# Editing a minibinder against a HicA family toxin

The target is a HicA family toxin from a type II toxin-antitoxin system of Calditrichota. Its binding site is a face of beta strands, bordered by a protruding loop and a helical flank.

Target sequence: MPESAVTRIPRIEHRKVLKAFRALGYSEDLNTPDITVLRQNAFPFRRITIPNNPAISTELIRLYLLDLKIDFEVFYNFLEAEKP

Starting design, a helical minibinder of 93 residues: MKRLIKKFERNLNKLIKKVKKGTASAMDYKIVFMLAQKVFNEAAEAISEKKAKKLDKKAGKFLRALAKRPLNIKKLKKAAKEFLDLVEEFLNQ

Predicted starting complex, target first:
């Protein structure tokens, strides 16, 4: 697990955030100009509201993961899998 | 949960008043999206999967009404009532 990449990423590209959540079993529920709502495909169908900024602060992502009860390192492993 | 529902209702009413005045901002909408999400997530975790599926449909209906432009206030209020009535029904059992 490349912990250094997790601790040194100050912002995460919006596309990569969506892709990581899709790997965690979320899909797009709703999209507006300002936000994208993702929904967990399986029970309990949790939803998250993600701003449509080009890059999203890692701090904000940590707050989302806490609310969704997703382990921070599990999420960041999916980000690392995206890297070429 | 009762406190979260009251916060959701307060901010929904505030948004509706601002929409009627033409002063609603993107942030006013975002707050209501996030509060609806929190109400749904907390309720869905506390009930059976069968009930969560029913609540999920009502939550989705509300969110789509909230996203529609121009905002249809009558449909939005109806969808909000249907969603919250179901939350209260399932959590009070």
């Amino acid at each position: 697990m490349p912990e250094s990449a997790v601790t040194r990423i100050p912002r995460i590209e919006h596309r990569k955030v969506l892709k990581a959540f899709r790997a965690l079993g979320y899909s797009e529920d709703l999209n507006t100009p300002d936000i994208t709502v993702l929904r967990q495909n399986a029970f309990p169908f949790r939803r998250i509201t993600i701003p449509n900024n080009p890059a999203i602060s890692t701090e904000l992502i940590r707050l989302y993961l806490l609310d969704l009860k997703i382990d921070f390192e599990v999420f960041y492993n999916f980000l690392e899998a995206e890297k070429p | 949960m009762k406190r979260l529902i009251k916060k959701f209702e307060r901010n929904l009413n505030k948004l509706i008043k601002k929409v009627k005045k033409g002063t609603a901002s993107a942030m006013d909408y975002k707050i209501v999206f996030m509060l609806a999400q929190k109400v749904f997530n907390e309720a869905a975790e506390a009930i059976s999967e069968k009930k969560a599926k029913k609540l999920d449909k009502k939550a989705g209906k509300f969110l789509r009404a909230l996203a529609k432009r121009p905002l249809n206030i009558k449909k939005l209020k109806k969808a909000a009532k249907e969603f919250l009535d179901l939350v209260e029904e399932f959590l009070n059992q």

The target's strands present Leu30, Ile35, Val37 and Thr49 alongside the charged Asp29, Arg39 and Arg47. The loop runs from Phe43 to Arg46, and the flank carries Tyr64 and Asp67. The binder meets this site with its second and third helices.

All structures and binding changes here are computed, and none has been confirmed by measurement. Each round edits the running best, which at first is the starting design.

## The loop and the strand face

Round 1 makes A44N in the binder's second helix, where alanine rests against the target's Pro44. Provided A44N is present, the binder's grip is predicted to stay about the same. Asparagine hydrogen-bonds to the Pro44 backbone but gives up the packing, while the binder's Phe40 gains contact with the target's Arg47. Gains and losses may cancel, and the edit is not kept.

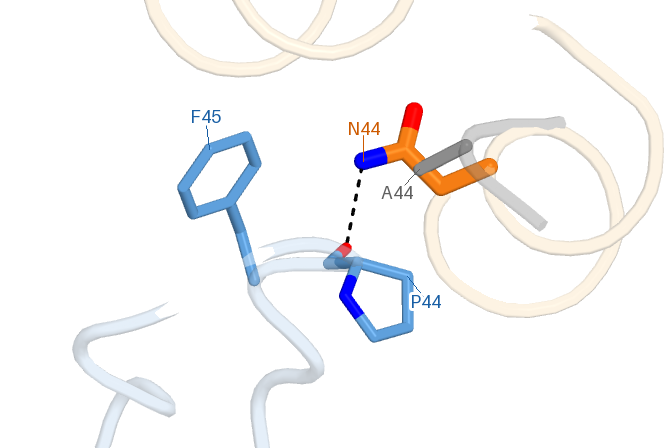
A44N beside the target's Pro44 and Phe45, with the old side chain gray, the new one orange and target residues blue. Dashes in these pictures mark polar contacts in a single prediction; the text goes by what most predictions agree on, which may be fewer bonds.

Round 2 makes A67Y in the third helix, where alanine touches the target's Leu30. For the binder carrying A67Y, association is strongly disfavored in the model. Tyrosine lies against the target's Ile35 instead, and the binder's Lys30, Phe33 and Met34 each lose a strand contact. The ring is probably too bulky to let the helices settle, so alanine stays.

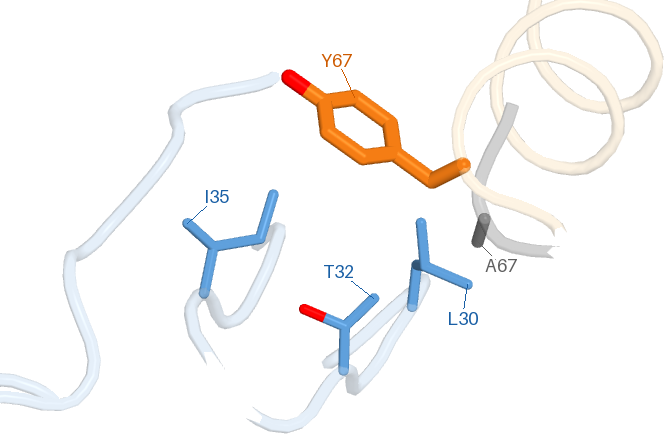
A67Y with the target's Leu30, Thr32 and Ile35.

Round 3 combines F33I/K38S/D56E. The binder's Phe33 covers the target's Leu30, Ile35 and Val37, and its Lys38 pairs with the target's Asp67. Its Asp56 forms salt bridges to the target's Arg39 and Arg47 and touches Phe45. With these edits tried together, predicted binding drops steeply. No reliable bound arrangement emerges, so the loss cannot be traced to one edit, and all are discarded.

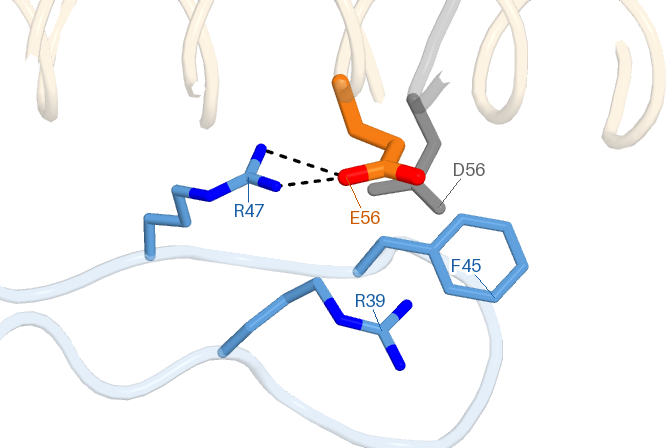
D56E with the target's Arg39, Phe45 and Arg47.

Round 4 combines K30R/F33M/A52E. Besides Phe33, this replaces the binder's Lys30, which lies on the target's Asp34 and Ile35, and its Ala52, which sits against the target's Phe43 and Phe45. With K30R/F33M/A52E, the modelled hold loosens greatly. The binder again cannot be placed with confidence. A charge pressed against two aromatic rings could be costly, but the edits are not tested separately, and none is kept.

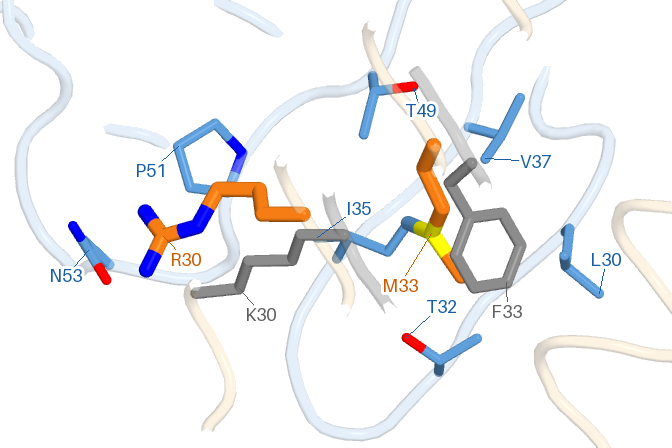
F33M and K30R with target residues including Leu30, Ile35, Val37 and Thr49.

Round 5 makes N41Q in the second helix. The binder's Asn41 leans on the target's Arg46 and hydrogen-bonds to the backbone of Arg47. On the prediction, I'd call N41Q a loser for binding. Glutamine still touches Arg46 but misses the backbone bond, and the binder's Lys30, Met34 and Gln37 each lose a contact. One extra methylene probably carries the amide past its partner, and asparagine stays.

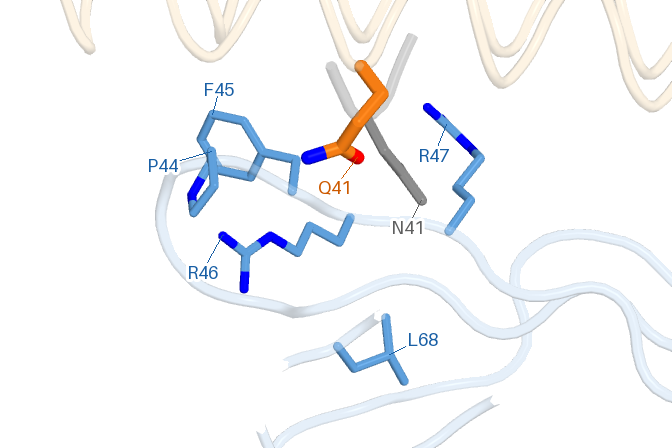
N41Q with the target's Pro44, Phe45, Arg46, Arg47 and Leu68.

Round 6 makes F33L, replacing the binder's ring over the target's Leu30, Ile35 and Val37. When you put F33L into the binder, predicted affinity holds. Leucine packs on the target's Val37 and Thr49, and the binder's Gln37 gains a bond to the target's Arg47 backbone. Contacts lapse elsewhere, including the salt bridge from the binder's Lys38. The patch seems to accept more than one hydrophobic shape, and the running best is unchanged.

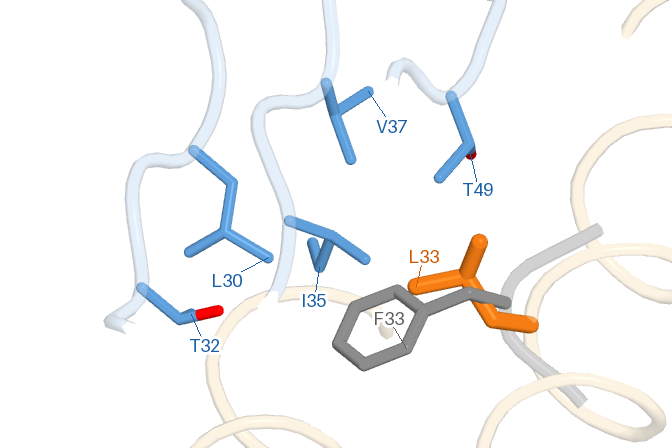
F33L with the target's Leu30, Thr32, Ile35, Val37 and Thr49.

Round 7 makes A44S, at the binder alanine that rests on the target's Pro44. Provided A44S is present, the hold is expected to tighten. Serine hydrogen-bonds to the Pro44 backbone, as asparagine does, but also preserves the packing. Its small size probably lets it do both jobs. This design becomes the running best.

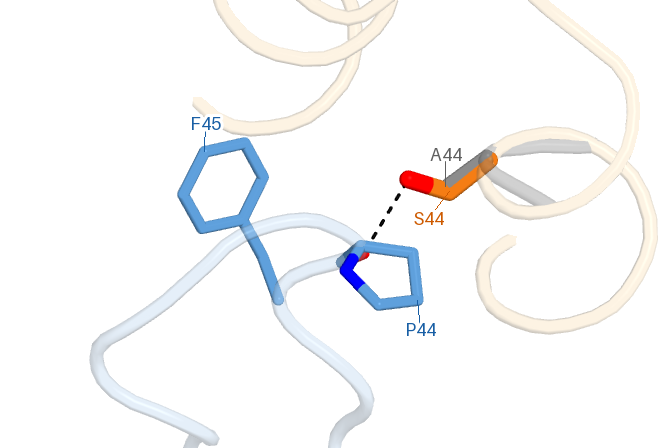
A44S beside the target's Pro44 and Phe45.

## The strands and their charged rim

Round 8 makes L63K in the third helix, where leucine packs against the target's Arg47. For the binder carrying L63K, computed association is heavily disfavored relative to the running best. Lysine leaves Arg47, pairs with the target's Asp29 and lies across Leu30 and Val37. The salt bridge probably cannot repay the cost of placing a positive charge among hydrophobic groups and near an arginine. Leucine stays.

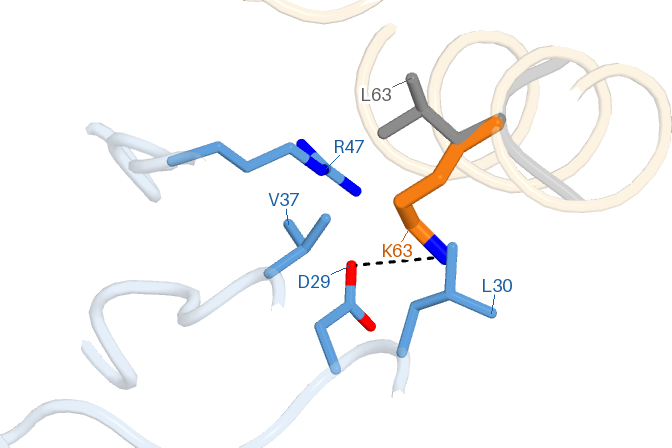
L63K with the target's Asp29, Leu30, Val37 and Arg47.

Round 9 makes A26K in the second helix, where alanine only grazes the target's Asp34. With A26K tried alone, binding holds steady, per model. Lysine packs on Asp34 and forms a salt bridge with it, while the binder's Glu45 loses its packing on the target's Arg46. Ion pairs at an interface's edge often add little because water competes for both charges, which may apply here. The edit is set aside.

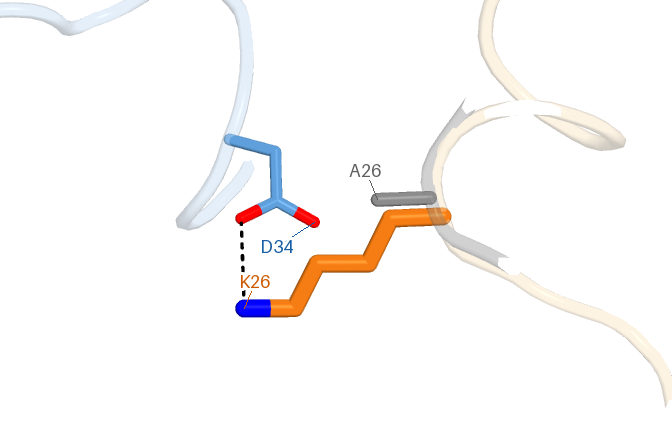
A26K with the target's Asp34.

Round 10 combines A26K/K30F/E45Q. In the running best, Ala26 skims the target's Asp34 and Lys30 touches the target's Ile35. The binder's Glu45 packs on the target's Pro44 and Arg46 and forms salt bridges with Arg46 and Lys69. With A26K/K30F/E45Q, the predicted hold tightens.

The binder's Lys26 again pairs with the target's Asp34, and its Phe30 covers the target's Thr49 and Pro51. Its Gln45 keeps the Pro44 contact and trades the salt bridges for a hydrogen bond to Arg46. The binder's Phe33 and Met34 also gain the target's Thr49 and Tyr64, respectively. Broader nonpolar packing is a plausible cause, and A26K alone is neutral, but no single edit can claim the gain. All three are carried forward.

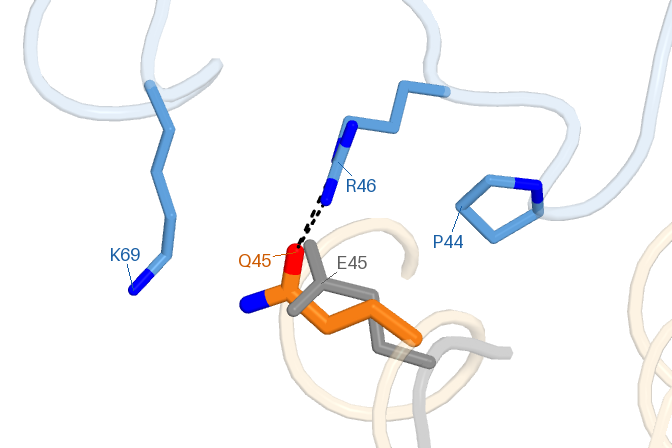
E45Q with the target's Pro44, Arg46 and Lys69.

## The second helix between flank and strands

Round 11 makes M34I, where the binder's methionine now touches the target's Tyr64. Going by the model, I'd call M34I neutral for binding. Isoleucine touches the same ring, suggesting that either nonpolar side chain serves. Methionine is retained.

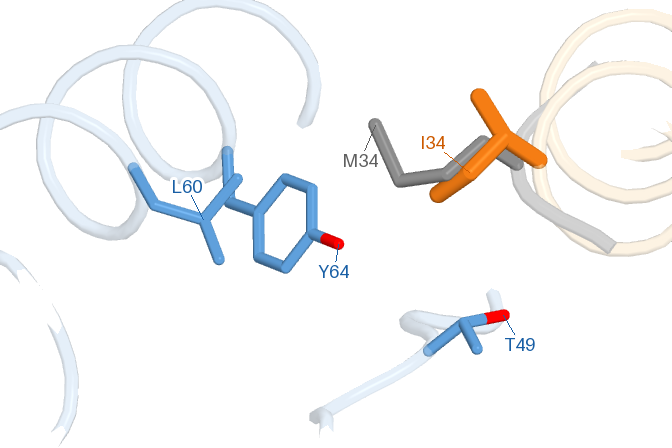
M34I with the target's Thr49, Leu60 and Tyr64.

Round 12 makes N41Q on the current running best, whose Asn41 still packs on the target's Arg46 and bonds to the Arg47 backbone. When you put N41Q into this binder, computed affinity falls. The backbone bond is again missing, and the binder's Gln45 loses its contacts with the target's Pro44 and Arg46. The same result in two backgrounds suggests that asparagine's length matters, and it stays.

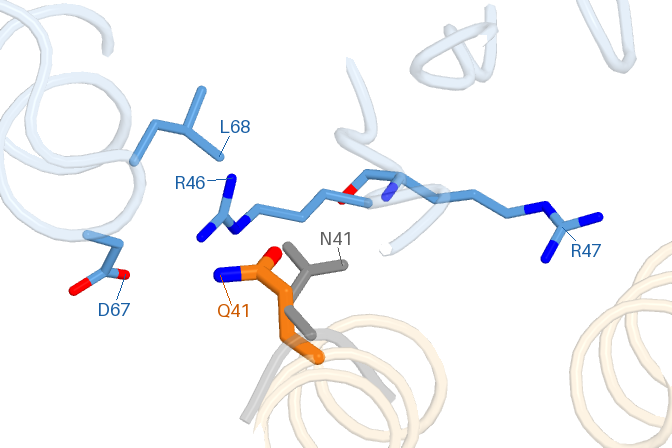
N41Q with the target's Arg46, Arg47, Asp67 and Leu68.

Round 13 makes Q37H. The binder's Gln37 packs on the target's Arg47 and Ile48 and hydrogen-bonds to both the backbone and side chain of Thr49. Provided Q37H is present, the modelled hold tightens. Histidine keeps the side-chain bond and packs on the target's Val37, Arg47, Ile48 and Thr49, though the backbone bond goes and the binder's Met34 leaves the target's Tyr64. A flat, polar ring probably covers more of the strands while still satisfying the threonine. This is the new running best.

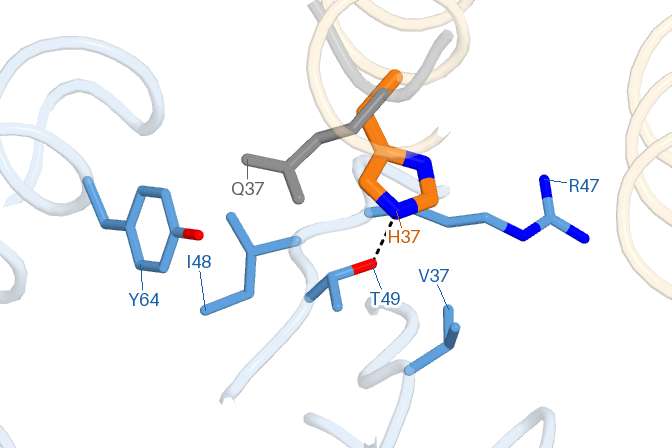
Q37H with the target's Val37, Arg47, Ile48, Thr49 and Tyr64.

Round 14 makes F33Y, where the binder's ring now spans the target's Leu30, Ile35, Val37 and Thr49. For the binder carrying F33Y, predicted association is on par with the running best. Tyrosine keeps these contacts except Leu30, and its hydroxyl finds no partner on the target. Like leucine, it seems to supply enough nonpolar surface. Phenylalanine stays.

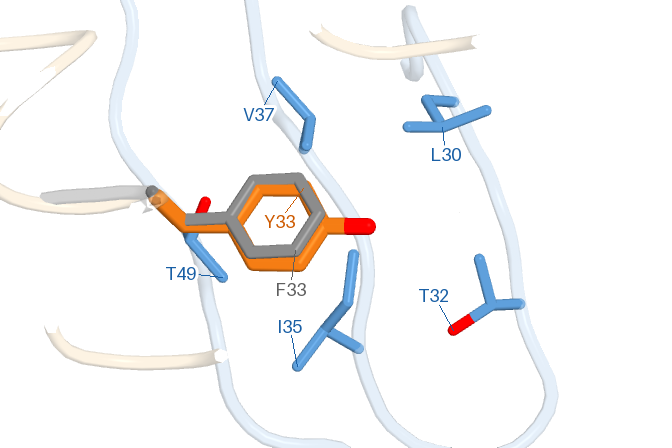
F33Y with the target's Leu30, Thr32, Ile35, Val37 and Thr49.

## The fourth helix and the polar contacts on the strands

Round 15 makes V87T in the binder's fourth helix, where valine has no lasting contact with the target. With V87T tried, binding is level, per model. Threonine is similar in shape and also stays clear of the target, which likely explains the result. It is not adopted.

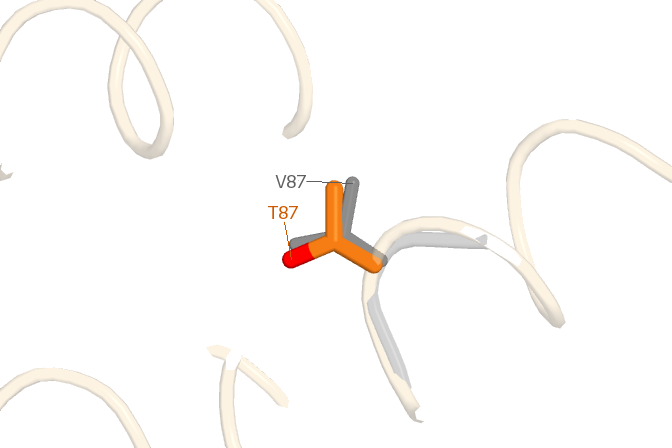
V87T, with no target residue near enough to draw.

Round 16 makes H37M. The binder's His37 packs on the target's Val37, Arg47, Ile48 and Thr49 and hydrogen-bonds to that threonine. With H37M, the expected hold loosens. Methionine touches the same residues but makes no hydrogen bond, and the binder's Phe33 slips off the target's Val37 and Thr49. Packing alone appears insufficient here, so histidine stays.

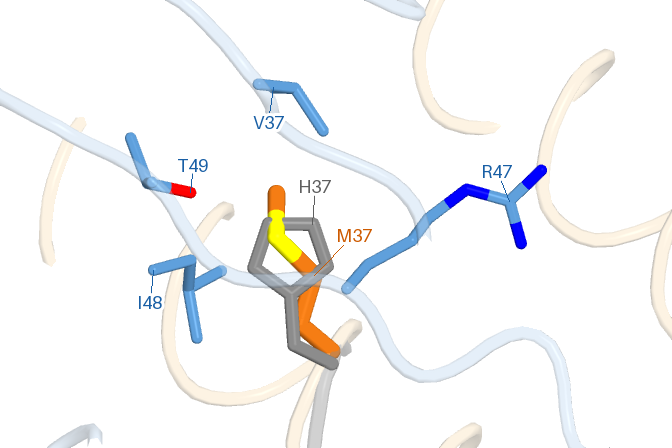
H37M with the target's Val37, Arg47, Ile48 and Thr49.

Round 17 makes E89K, at a glutamate in the binder's fourth helix that does not consistently reach the target. I'd call E89K neutral for predicted binding. Lysine makes no stable contact either, so the reversed charge is probably too remote to matter. The edit is not kept.

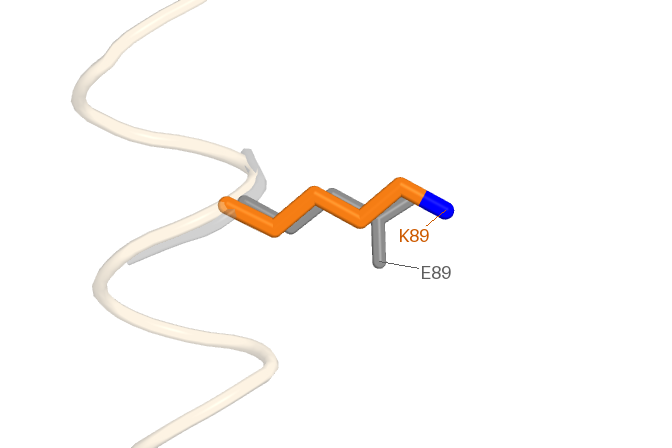
E89K, with no target residue close enough to show.

Round 18 makes D56S in the third helix. The binder's Asp56 bridges the target's Arg39 and Arg47 and packs on Phe45. When you put D56S into the binder, predicted affinity falls sharply. Serine loses all these contacts and merely brushes the target's Asp29 and Leu30. The binder shifts: its Phe33 leaves the target's Leu30 and Val37, and its His37 trades the target's Val37 for Tyr64. The carboxylate probably fixes the binder's position, and aspartate stays.

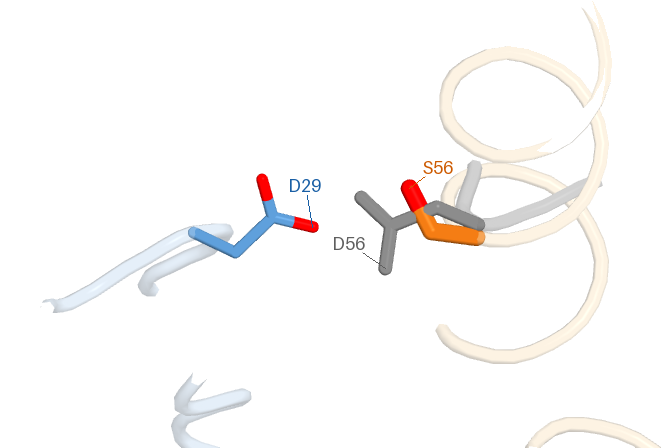
D56S with the target's Asp29, shown with the old binder overlaid on the new pose.

## What the site asks of a binder

The best design overall comes from round 13 and carries A26K/K30F/Q37H/A44S/E45Q. It is predicted to bind far better than the starting design, with a confidently modelled interface.

Final sequence: MKRLIKKFERNLNKLIKKVKKGTASKMDYFIVFMLAHKVFNEASQAISEKKAKKLDKKAGKFLRALAKRPLNIKKLKKAAKEFLDLVEEFLNQ

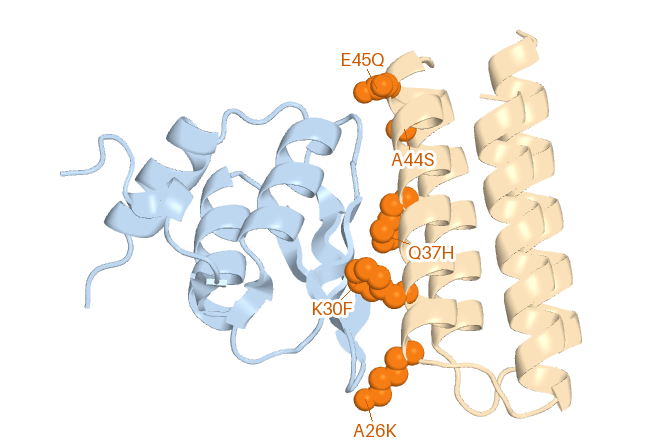
The whole final complex, with the target pale blue, the binder pale orange and the side chains changed from the start as orange spheres.

The predictions favor precisely placed polar groups on the binder: aspartate at 56 between the target's Arg39 and Arg47, asparagine at 41 for the Arg47 backbone, and a small hydroxyl at 44 for the Pro44 backbone. At binder position 37 they favor histidine, which both covers the strands and bonds to the target's Thr49.

Around these, they favor nonpolar packing, with leucine at binder position 63 and a small residue at 67. Position 33 accepts phenylalanine, leucine or tyrosine, and 34 accepts methionine or isoleucine. Phe30 and Gln45 are supported only as a set with Lys26, and the two fourth-helix edits make little difference.

The changes to avoid, by these predictions, are a bulky ring at binder position 67, a positive charge at 63, a longer amide at 41, and loss of the hydrogen bond at 37 or the carboxylate at 56.